# Editing a minibinder against Prochlorococcus dihydroneopterin aldolase

The target is dihydroneopterin aldolase from Prochlorococcus.

Target sequence: MNYFLNSNAIHIKDINLWAHVGVLESERINGQDFVLDISFWLDLDESSKLDRLDKSIDYCEAIKAVQKLSYEIKCLTIEYFSDQILNLLESLYGQVPICILLKKCSPPIKGFTGSVLIEKKRNFSSLNN

Starting binder: SRRALVRRMEFVLQVPVNHPDDSEEPIEELVELARTPEGREAFEEAAEILASRLDDEEERRRLEEIVREVRELAEQ

Predicted complex (target, then binder):
């Protein structure tokens, strides 16, 4: 089944984070800005038709949980940080299709004024039913 | 930069508002950052920004208590 054509999604955009993540010691000591987008794909029809919270994603809970994780984490790589975010989201909502975009807004790279973004996906292959 | 410090302090400040059971470390960090005049000014700006975004009375009350605590401790 084509996932994009037949699924409903919730998108949480522009979650501002401050995290102590990076290969440089200064990044881990001082922290820096990240921006996170989270997307969930799930069957929203039951929740919409029955007005039931237990069948939908509580996006407030997701935002608060990720912000707490971001405050607590100290690590070397955005790959590891993104995996920890995905682990957290799965613990809250189960193995639903999830995509995150995690952007290091101002990486301390000499001569570079852009950003670095990682895209990570989980549970999309579980849609083969 | 001043803008980066404000963003950092706004982010740290929302942690104890949203997670009152895990407030000791973020409050200690805010106190340390607010010991300088520049840090104090950034803290006050961050608190004002966060207050403008809170619509829950309990969260606003928790923010006011945290701000008061940080002010008092940073003056020591």
């Amino acid at each position: 089944m084509n996932y994009f054509l037949n699924s409903n999604a919730i998108h949480i955009k522009d979650i501002n984070l401050w995290a102590h993540v990076g290969v440089l010691e200064s990044e881990r000591i001082n922290g820096q800005d990240f921006v996170l987008d989270i997307s969930f794909w799930l069957d929203l029809d039951e929740s919409s038709k029955l007005d039931r919270l237990d069948k939908s994603i509580d996006y407030c809970e997701a935002i608060k949980a990720v912000q707490k994780l971001s405050y607590e984490i100290k690590c070397l790589t955005i790959e590891y940080f993104s995996d920890q975010i995905l682990n957290l989201l799965e613990s809250l909502y189960g193995q639903v299709p999830i995509c995150i975009l995690l952007k290091k807004c101002s990486p301390p790279i000499k001569g570079f004024t852009g950003s670095v973004l990682i895209e990570k996906k989980r549970n999309f292959s579980s849609l083969n039913n | 930069s001043r803008r980066a410090l404000v963003r950092r302090m706004e982010f740290v400040l929302q942690v104890p508002v949203n997670h009152p059971d895990d407030s000791e470390e973020p409050i200690e960090e805010l106190v340390e950052l607010a010991r300088t005049p520049e840090g104090r000014e950034a803290f006050e700006e961050a608190a004002e920004i966060l207050a403008s975004r809170l619509d829950d009375e309990e969260e606003r009350r928790r923010l006011e208590e945290i701000v008061r605590e940080v002010r008092e401790l940073a003056e020591q």

Every structure and binding outcome here comes from computer prediction, not measurement.

## 1. What does Q14L/H19F do to the starting binder?

It is predicted to strengthen binding, and this design becomes the parent for further edits. In a binder loop, Phe19 lies against target Lys64 and Lys68 as histidine did, but loses the hydrogen bond to the Lys64 backbone. In the first helix, Leu14 only grazes target Gln67, which glutamine rested against. A nonpolar ring may suit the lysines' hydrocarbon stems, though either edit could be responsible.

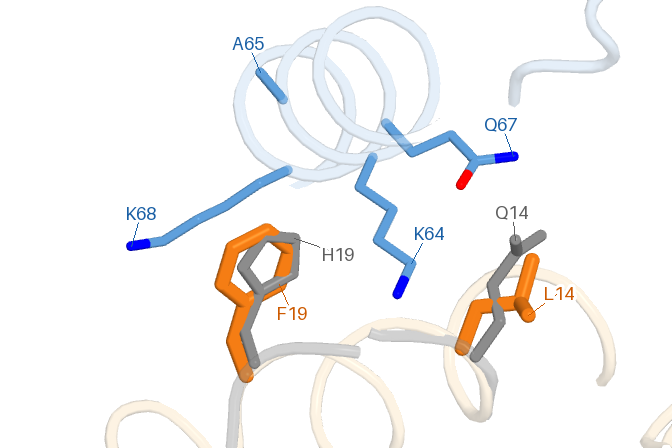
H19F and Q14L near target Lys64, Gln67 and Lys68, with old side chains gray, new ones orange and target residues blue. Dashes in these pictures mark polar contacts in a single prediction; the text follows the consensus of the predictions, so the two can differ.

## 2. How does L14I/F19S compare with the parent?

This design is predicted to bind much more weakly, so the parent stays. It has no reliable modelled placement from which to read contacts. Serine is probably too small to replace the ring against target Lys64 and Lys68, and isoleucine favors helices less than leucine.

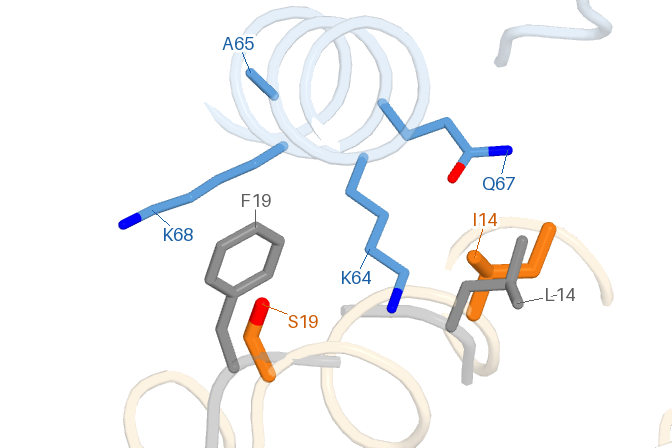
F19S and L14I beside target Lys64, Gln67 and Lys68.

## 3. What follows from S52R/R68A?

Predicted binding is essentially unchanged, and neither edit is kept. These positions, in the binder's third and fourth helices, make no consistent contact with the target before or after, which probably explains the indifference.

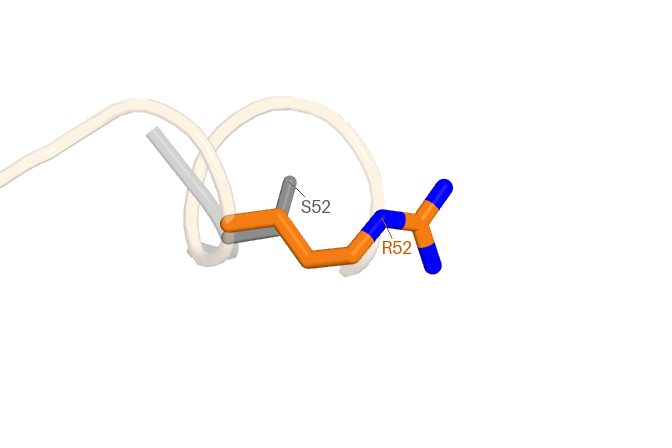
S52R, with no target residue near enough to draw.

## 4. How does the binder fare with F19Y/E59Q?

The pair is predicted to weaken binding greatly and is dropped. Binder Tyr19 still lies on target Lys64 and Lys68, and adds hydrogen bonds to the Lys64 and Ala65 backbones. Neutral Gln59, in the fourth helix, loses glutamate's salt bridge to Lys64. The new bonds may not repay that loss or the cost of stripping water from tyrosine's hydroxyl.

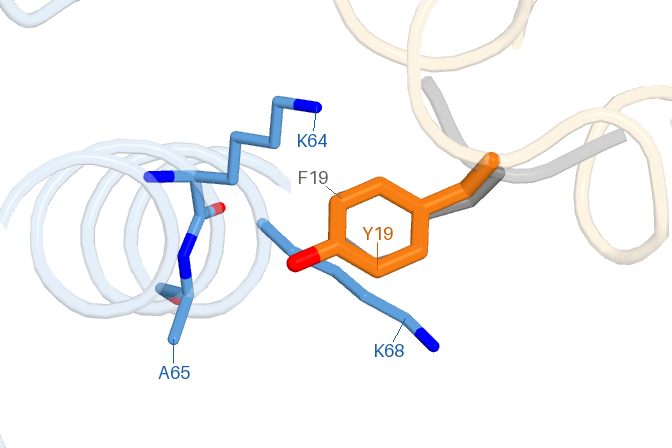
F19Y beside target Lys64, Ala65 and Lys68.

## 5. What happens with R8N/E59Q?

The design is predicted to bind more weakly, and the parent stands. In the binder's first helix, Asn8 stays against target Trp18 but trades arginine's hydrogen bond to the Asn30 backbone for one to His20. The salt bridge to target Lys64 disappears again.

Binder Ala4 gains contact with target Trp18, and Phe11 with Asn16. However, binder Arg7 stops packing on target Asp33, and Phe11 leaves Gln67 and Tyr71, suggesting that the helix shifts unfavorably.

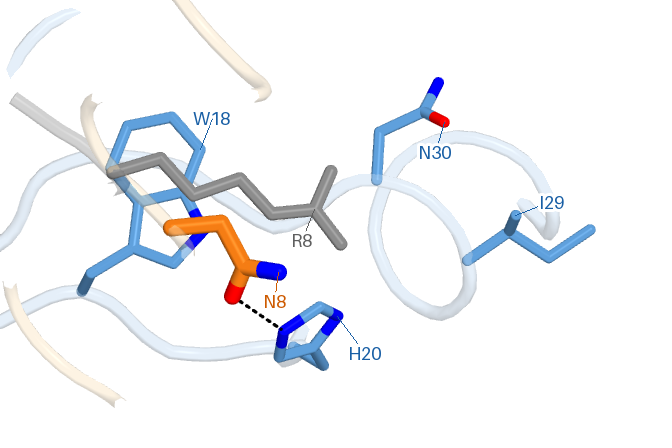
R8N near target Trp18, His20 and Asn30.

## 6. What is the effect of F19H/E29V?

It is predicted to weaken binding sharply, so neither edit stays. Binder His19 restores the hydrogen bond to the target Lys64 backbone. In the second helix, Val29 cannot make glutamate's hydrogen bond to target Tyr71, and binder Glu25 loses its backbone hydrogen bond to that tyrosine. The looser hold on Tyr71 and the more polar ring at 19 may both contribute.

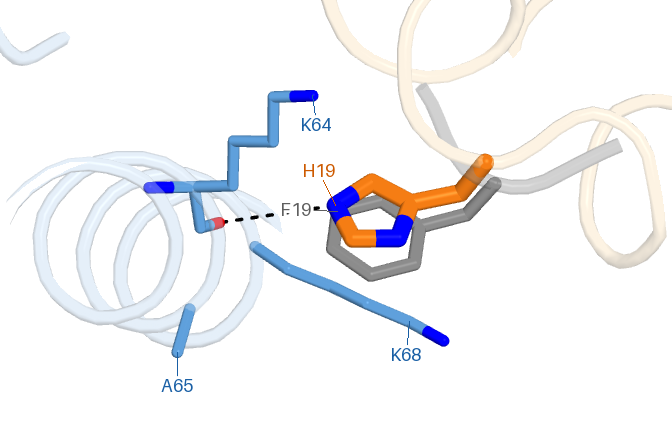
F19H beside target Lys64, Ala65 and Lys68.

## 7. Where does F11L/D22Q leave the binder?

It is predicted to bind far more weakly and is set aside. In the binder's first helix, Phe11 spans target Leu17 and Trp18 on a strand and Gln67, Ser70 and Tyr71 on a helix. Leucine keeps the strand, adding Asn16, but loses the helix, probably for lack of a broad ring. In the binder's loop, Gln22 replaces aspartate's salt bridge to target Lys68 with a hydrogen bond.

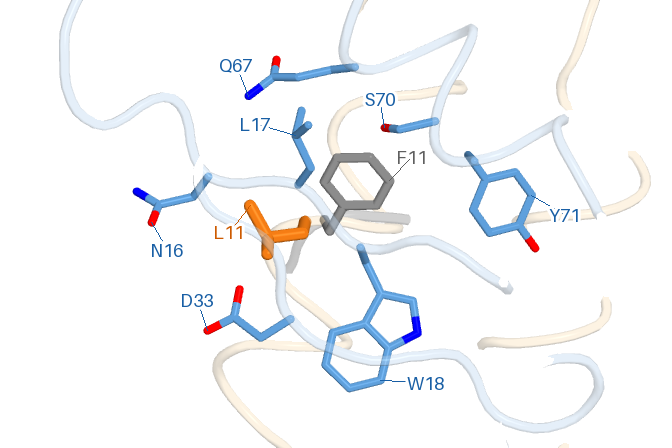
F11L among target Leu17, Trp18, Gln67, Ser70 and Tyr71.

## 8. What about F11L/D22N?

This pair is also predicted to weaken binding greatly and is discarded. Binder Leu11 again reaches only the target strand. Asn22 rests against target Lys68 but, although shaped like aspartate, lacks the charge for a salt bridge. A new hydrogen bond from binder Arg7 to target Asn16 apparently cannot compensate.

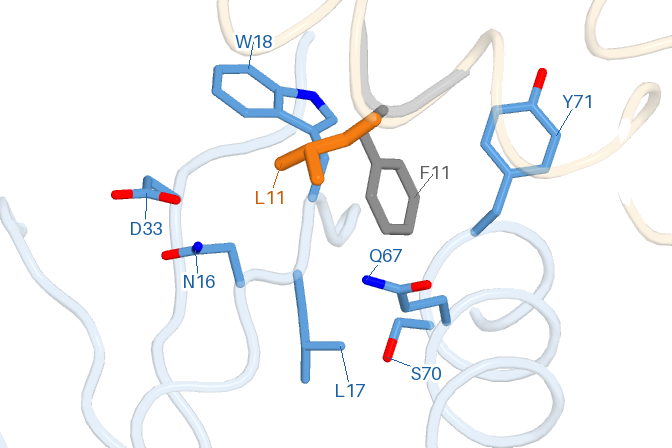
F11L with target Asn16, Leu17, Trp18 and Tyr71.

## 9. What does L14T/F19W bring?

The design is predicted to bind more tightly and becomes the new parent. Binder Trp19 lies against target Lys64 and Lys68 and hydrogen-bonds to the Lys64 backbone. Binder Thr14 makes fuller contact with target Gln67 than leucine did, and Ala4 now meets target Trp18.

Tryptophan offers both a broad nonpolar face and a hydrogen bond donor, which may suit this site. Threonine's share of the gain cannot be separated from it.

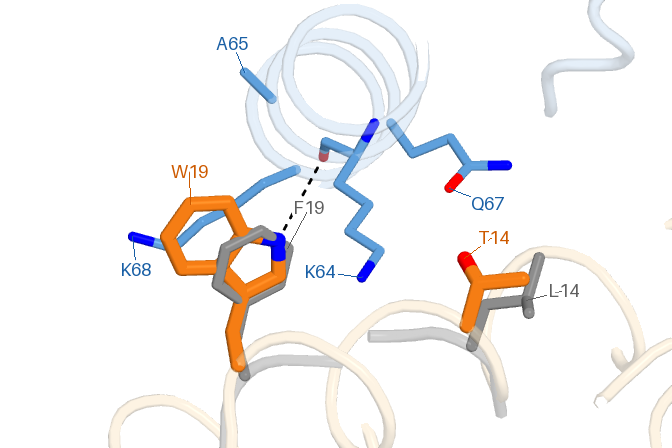
F19W and L14T beside target Lys64, Gln67 and Lys68.

## 10. How does R7Q/F11L compare with the new parent?

It is predicted to bind much more weakly and is not kept. Its position on the target is uncertain. Glutamine cannot reproduce the salt bridge from Arg7, in the binder's first helix, to target Asp33, and leucine removes the ring at 11. Both plausibly matter.

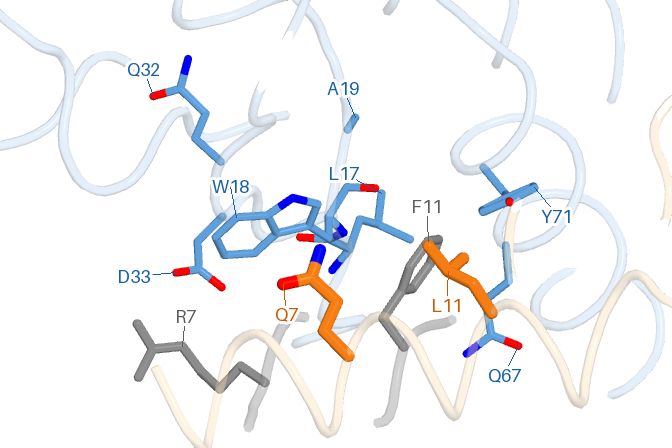
F11L and R7Q overlaid on the earlier design's pose, near target Trp18, Asp33 and Tyr71.

## 11. What comes of V12P/E25D?

These edits are predicted to weaken binding severely, with no dependable bound arrangement, and the parent remains. In the parent, Val12 rests on target Tyr71 and Glu25 makes a backbone hydrogen bond to it. Proline probably disrupts the binder's first helix, while aspartate's effect is unclear.

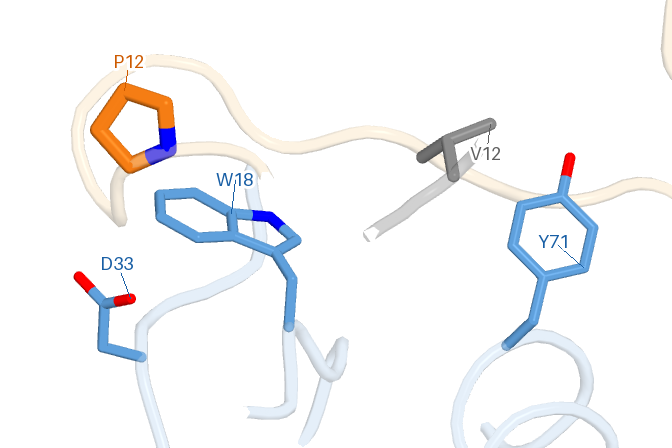
V12P overlaid on the earlier design's pose, near target Trp18 and Tyr71.

## 12. What does F11N/E29L do?

Binding is predicted to weaken greatly, and both edits are dropped. No convincing complex emerges. Small, polar asparagine seems a poor replacement for the ring that touches target Leu17 and Trp18, and leucine cannot supply binder Glu29's hydrogen bond to target Tyr71.

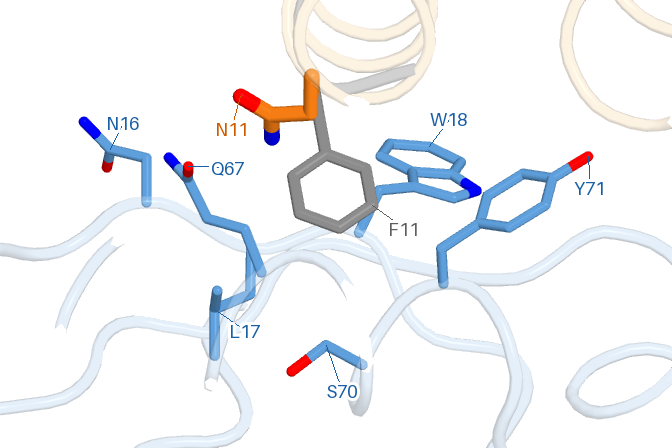
F11N overlaid on the earlier design's pose, among target Leu17, Trp18 and Tyr71.

## 13. How does R7P/R8I turn out?

It is predicted to bind far more weakly and is not carried forward. The binder's placement is unresolved. The edits remove the arginines that pair with target Asp33 and hydrogen-bond to the Asn30 backbone, and proline may also distort the helix.

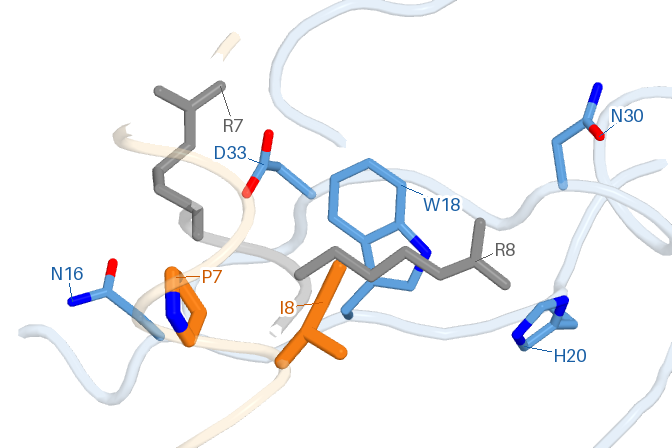
R8I and R7P overlaid on the earlier design's pose, near target Trp18, Asn30 and Asp33.

## 14. What is the result of V15L/W19Q?

The pair is predicted to weaken binding substantially, so the parent is retained. With no trustworthy complex, the reasons are tentative. Glutamine lacks a ring to lay against target Lys64 and Lys68, and leucine may crowd the spot where binder Val15 meets target Tyr71.

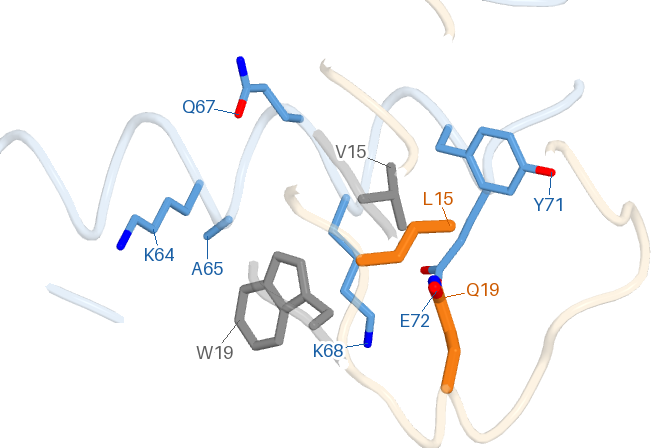
W19Q and V15L overlaid on the earlier design's pose, near target Lys64, Lys68 and Tyr71.

## 15. What happens with F11L/D22W?

This design is predicted to bind much more weakly and is set aside. Binder Trp22 spreads over target Lys68, Tyr71 and Glu72 but forfeits the salt bridge, while Leu11 loses the target helix. Binder Arg7 and Arg8 add contacts with target Asn16 and Asn30, respectively, and Ala4 leaves Trp18. Extra contact nearby does not seem to replace the ring and the charge.

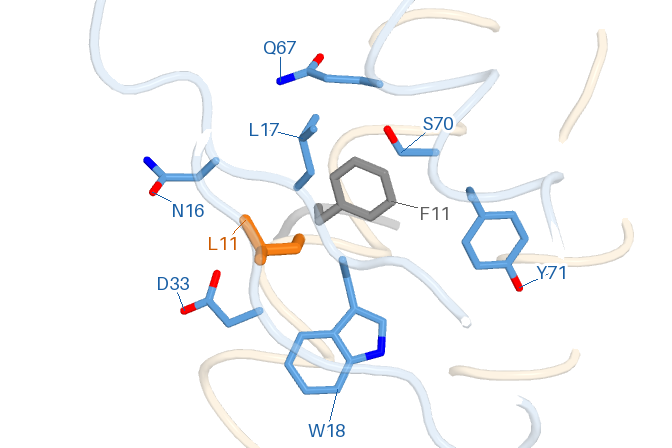
F11L among target Asn16, Trp18, Gln67 and Tyr71.

## 16. How does A4H/F11I fare?

It is predicted to weaken binding greatly, and the parent stays. Binder His4 touches target Trp18 as alanine did. Ile11, like leucine, contacts target Asn16, Leu17 and Trp18 but misses Gln67, Ser70 and Tyr71. That loss probably outweighs the contacts gained by binder Arg7, Arg8 and Val12.

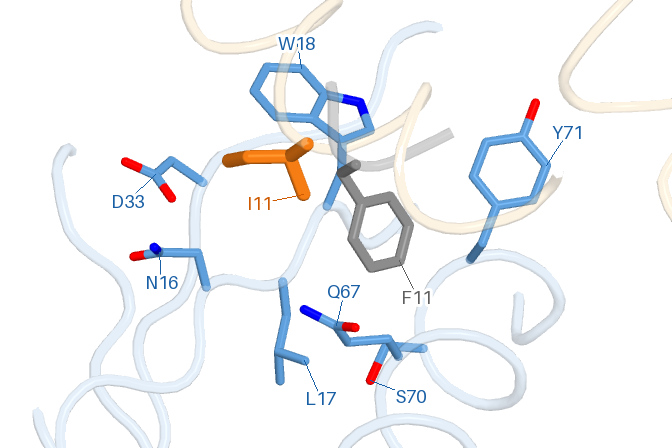
F11I among target Leu17, Trp18, Gln67 and Tyr71.

## 17. What does R7M/F11I change?

The design is predicted to bind far more weakly and is not kept. Binder Met7 still rests on target Asp33 but cannot form a salt bridge, and Ile11 again misses the target helix. Binder Val12 gains contact with target Trp18 as Ala4 loses it. Being hydrophobic does not appear to be enough at position 11.

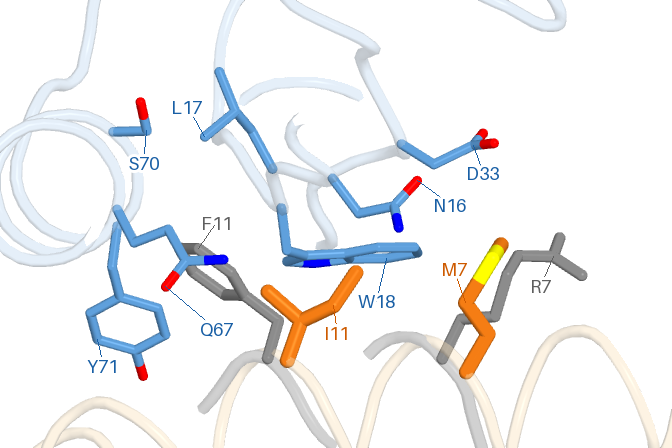
F11I and R7M near target Trp18, Asp33 and Tyr71.

## What does this target want from a binder?

The best design is design 9, which differs from the start by Q14T/H19W. It is predicted to bind much more tightly than the starting binder, with a confidently modelled interface.

Final binder: SRRALVRRMEFVLTVPVNWPDDSEEPIEELVELARTPEGREAFEEAAEILASRLDDEEERRRLEEIVREVRELAEQ

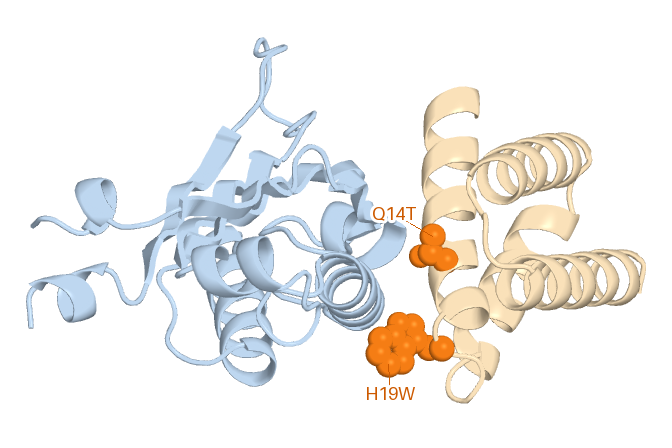
The final complex, with the target pale blue, the binder pale orange and side chains that differ from the start as orange spheres.

The predictions favor two aromatic anchors on the binder. Phe11 spans the target's Leu17 and Trp18 and the helix bearing Tyr71. Trp19 covers target Lys64 and Lys68 and hydrogen-bonds to the backbone, with phenylalanine also serving well at that position.

Around these, they favor complementary charges: binder Arg7 for target Asp33, Asp22 for Lys68 and Glu59 for Lys64. Binder Arg8 reaches target Trp18 and Asn30, and compact Thr14 meets Gln67. Binder Val12, Val15 and Pro26 enclose target Tyr71, with hydrogen bonds from Glu25 and Glu29.

The predictions disfavor leucine, isoleucine or asparagine at 11, serine, glutamine, histidine or tyrosine at 19, proline within the first helix, and loss of the salt bridges or the hydrogen bonds to Tyr71. Because edits came in pairs, these lessons are inferences, best supported by the repeated results at position 11.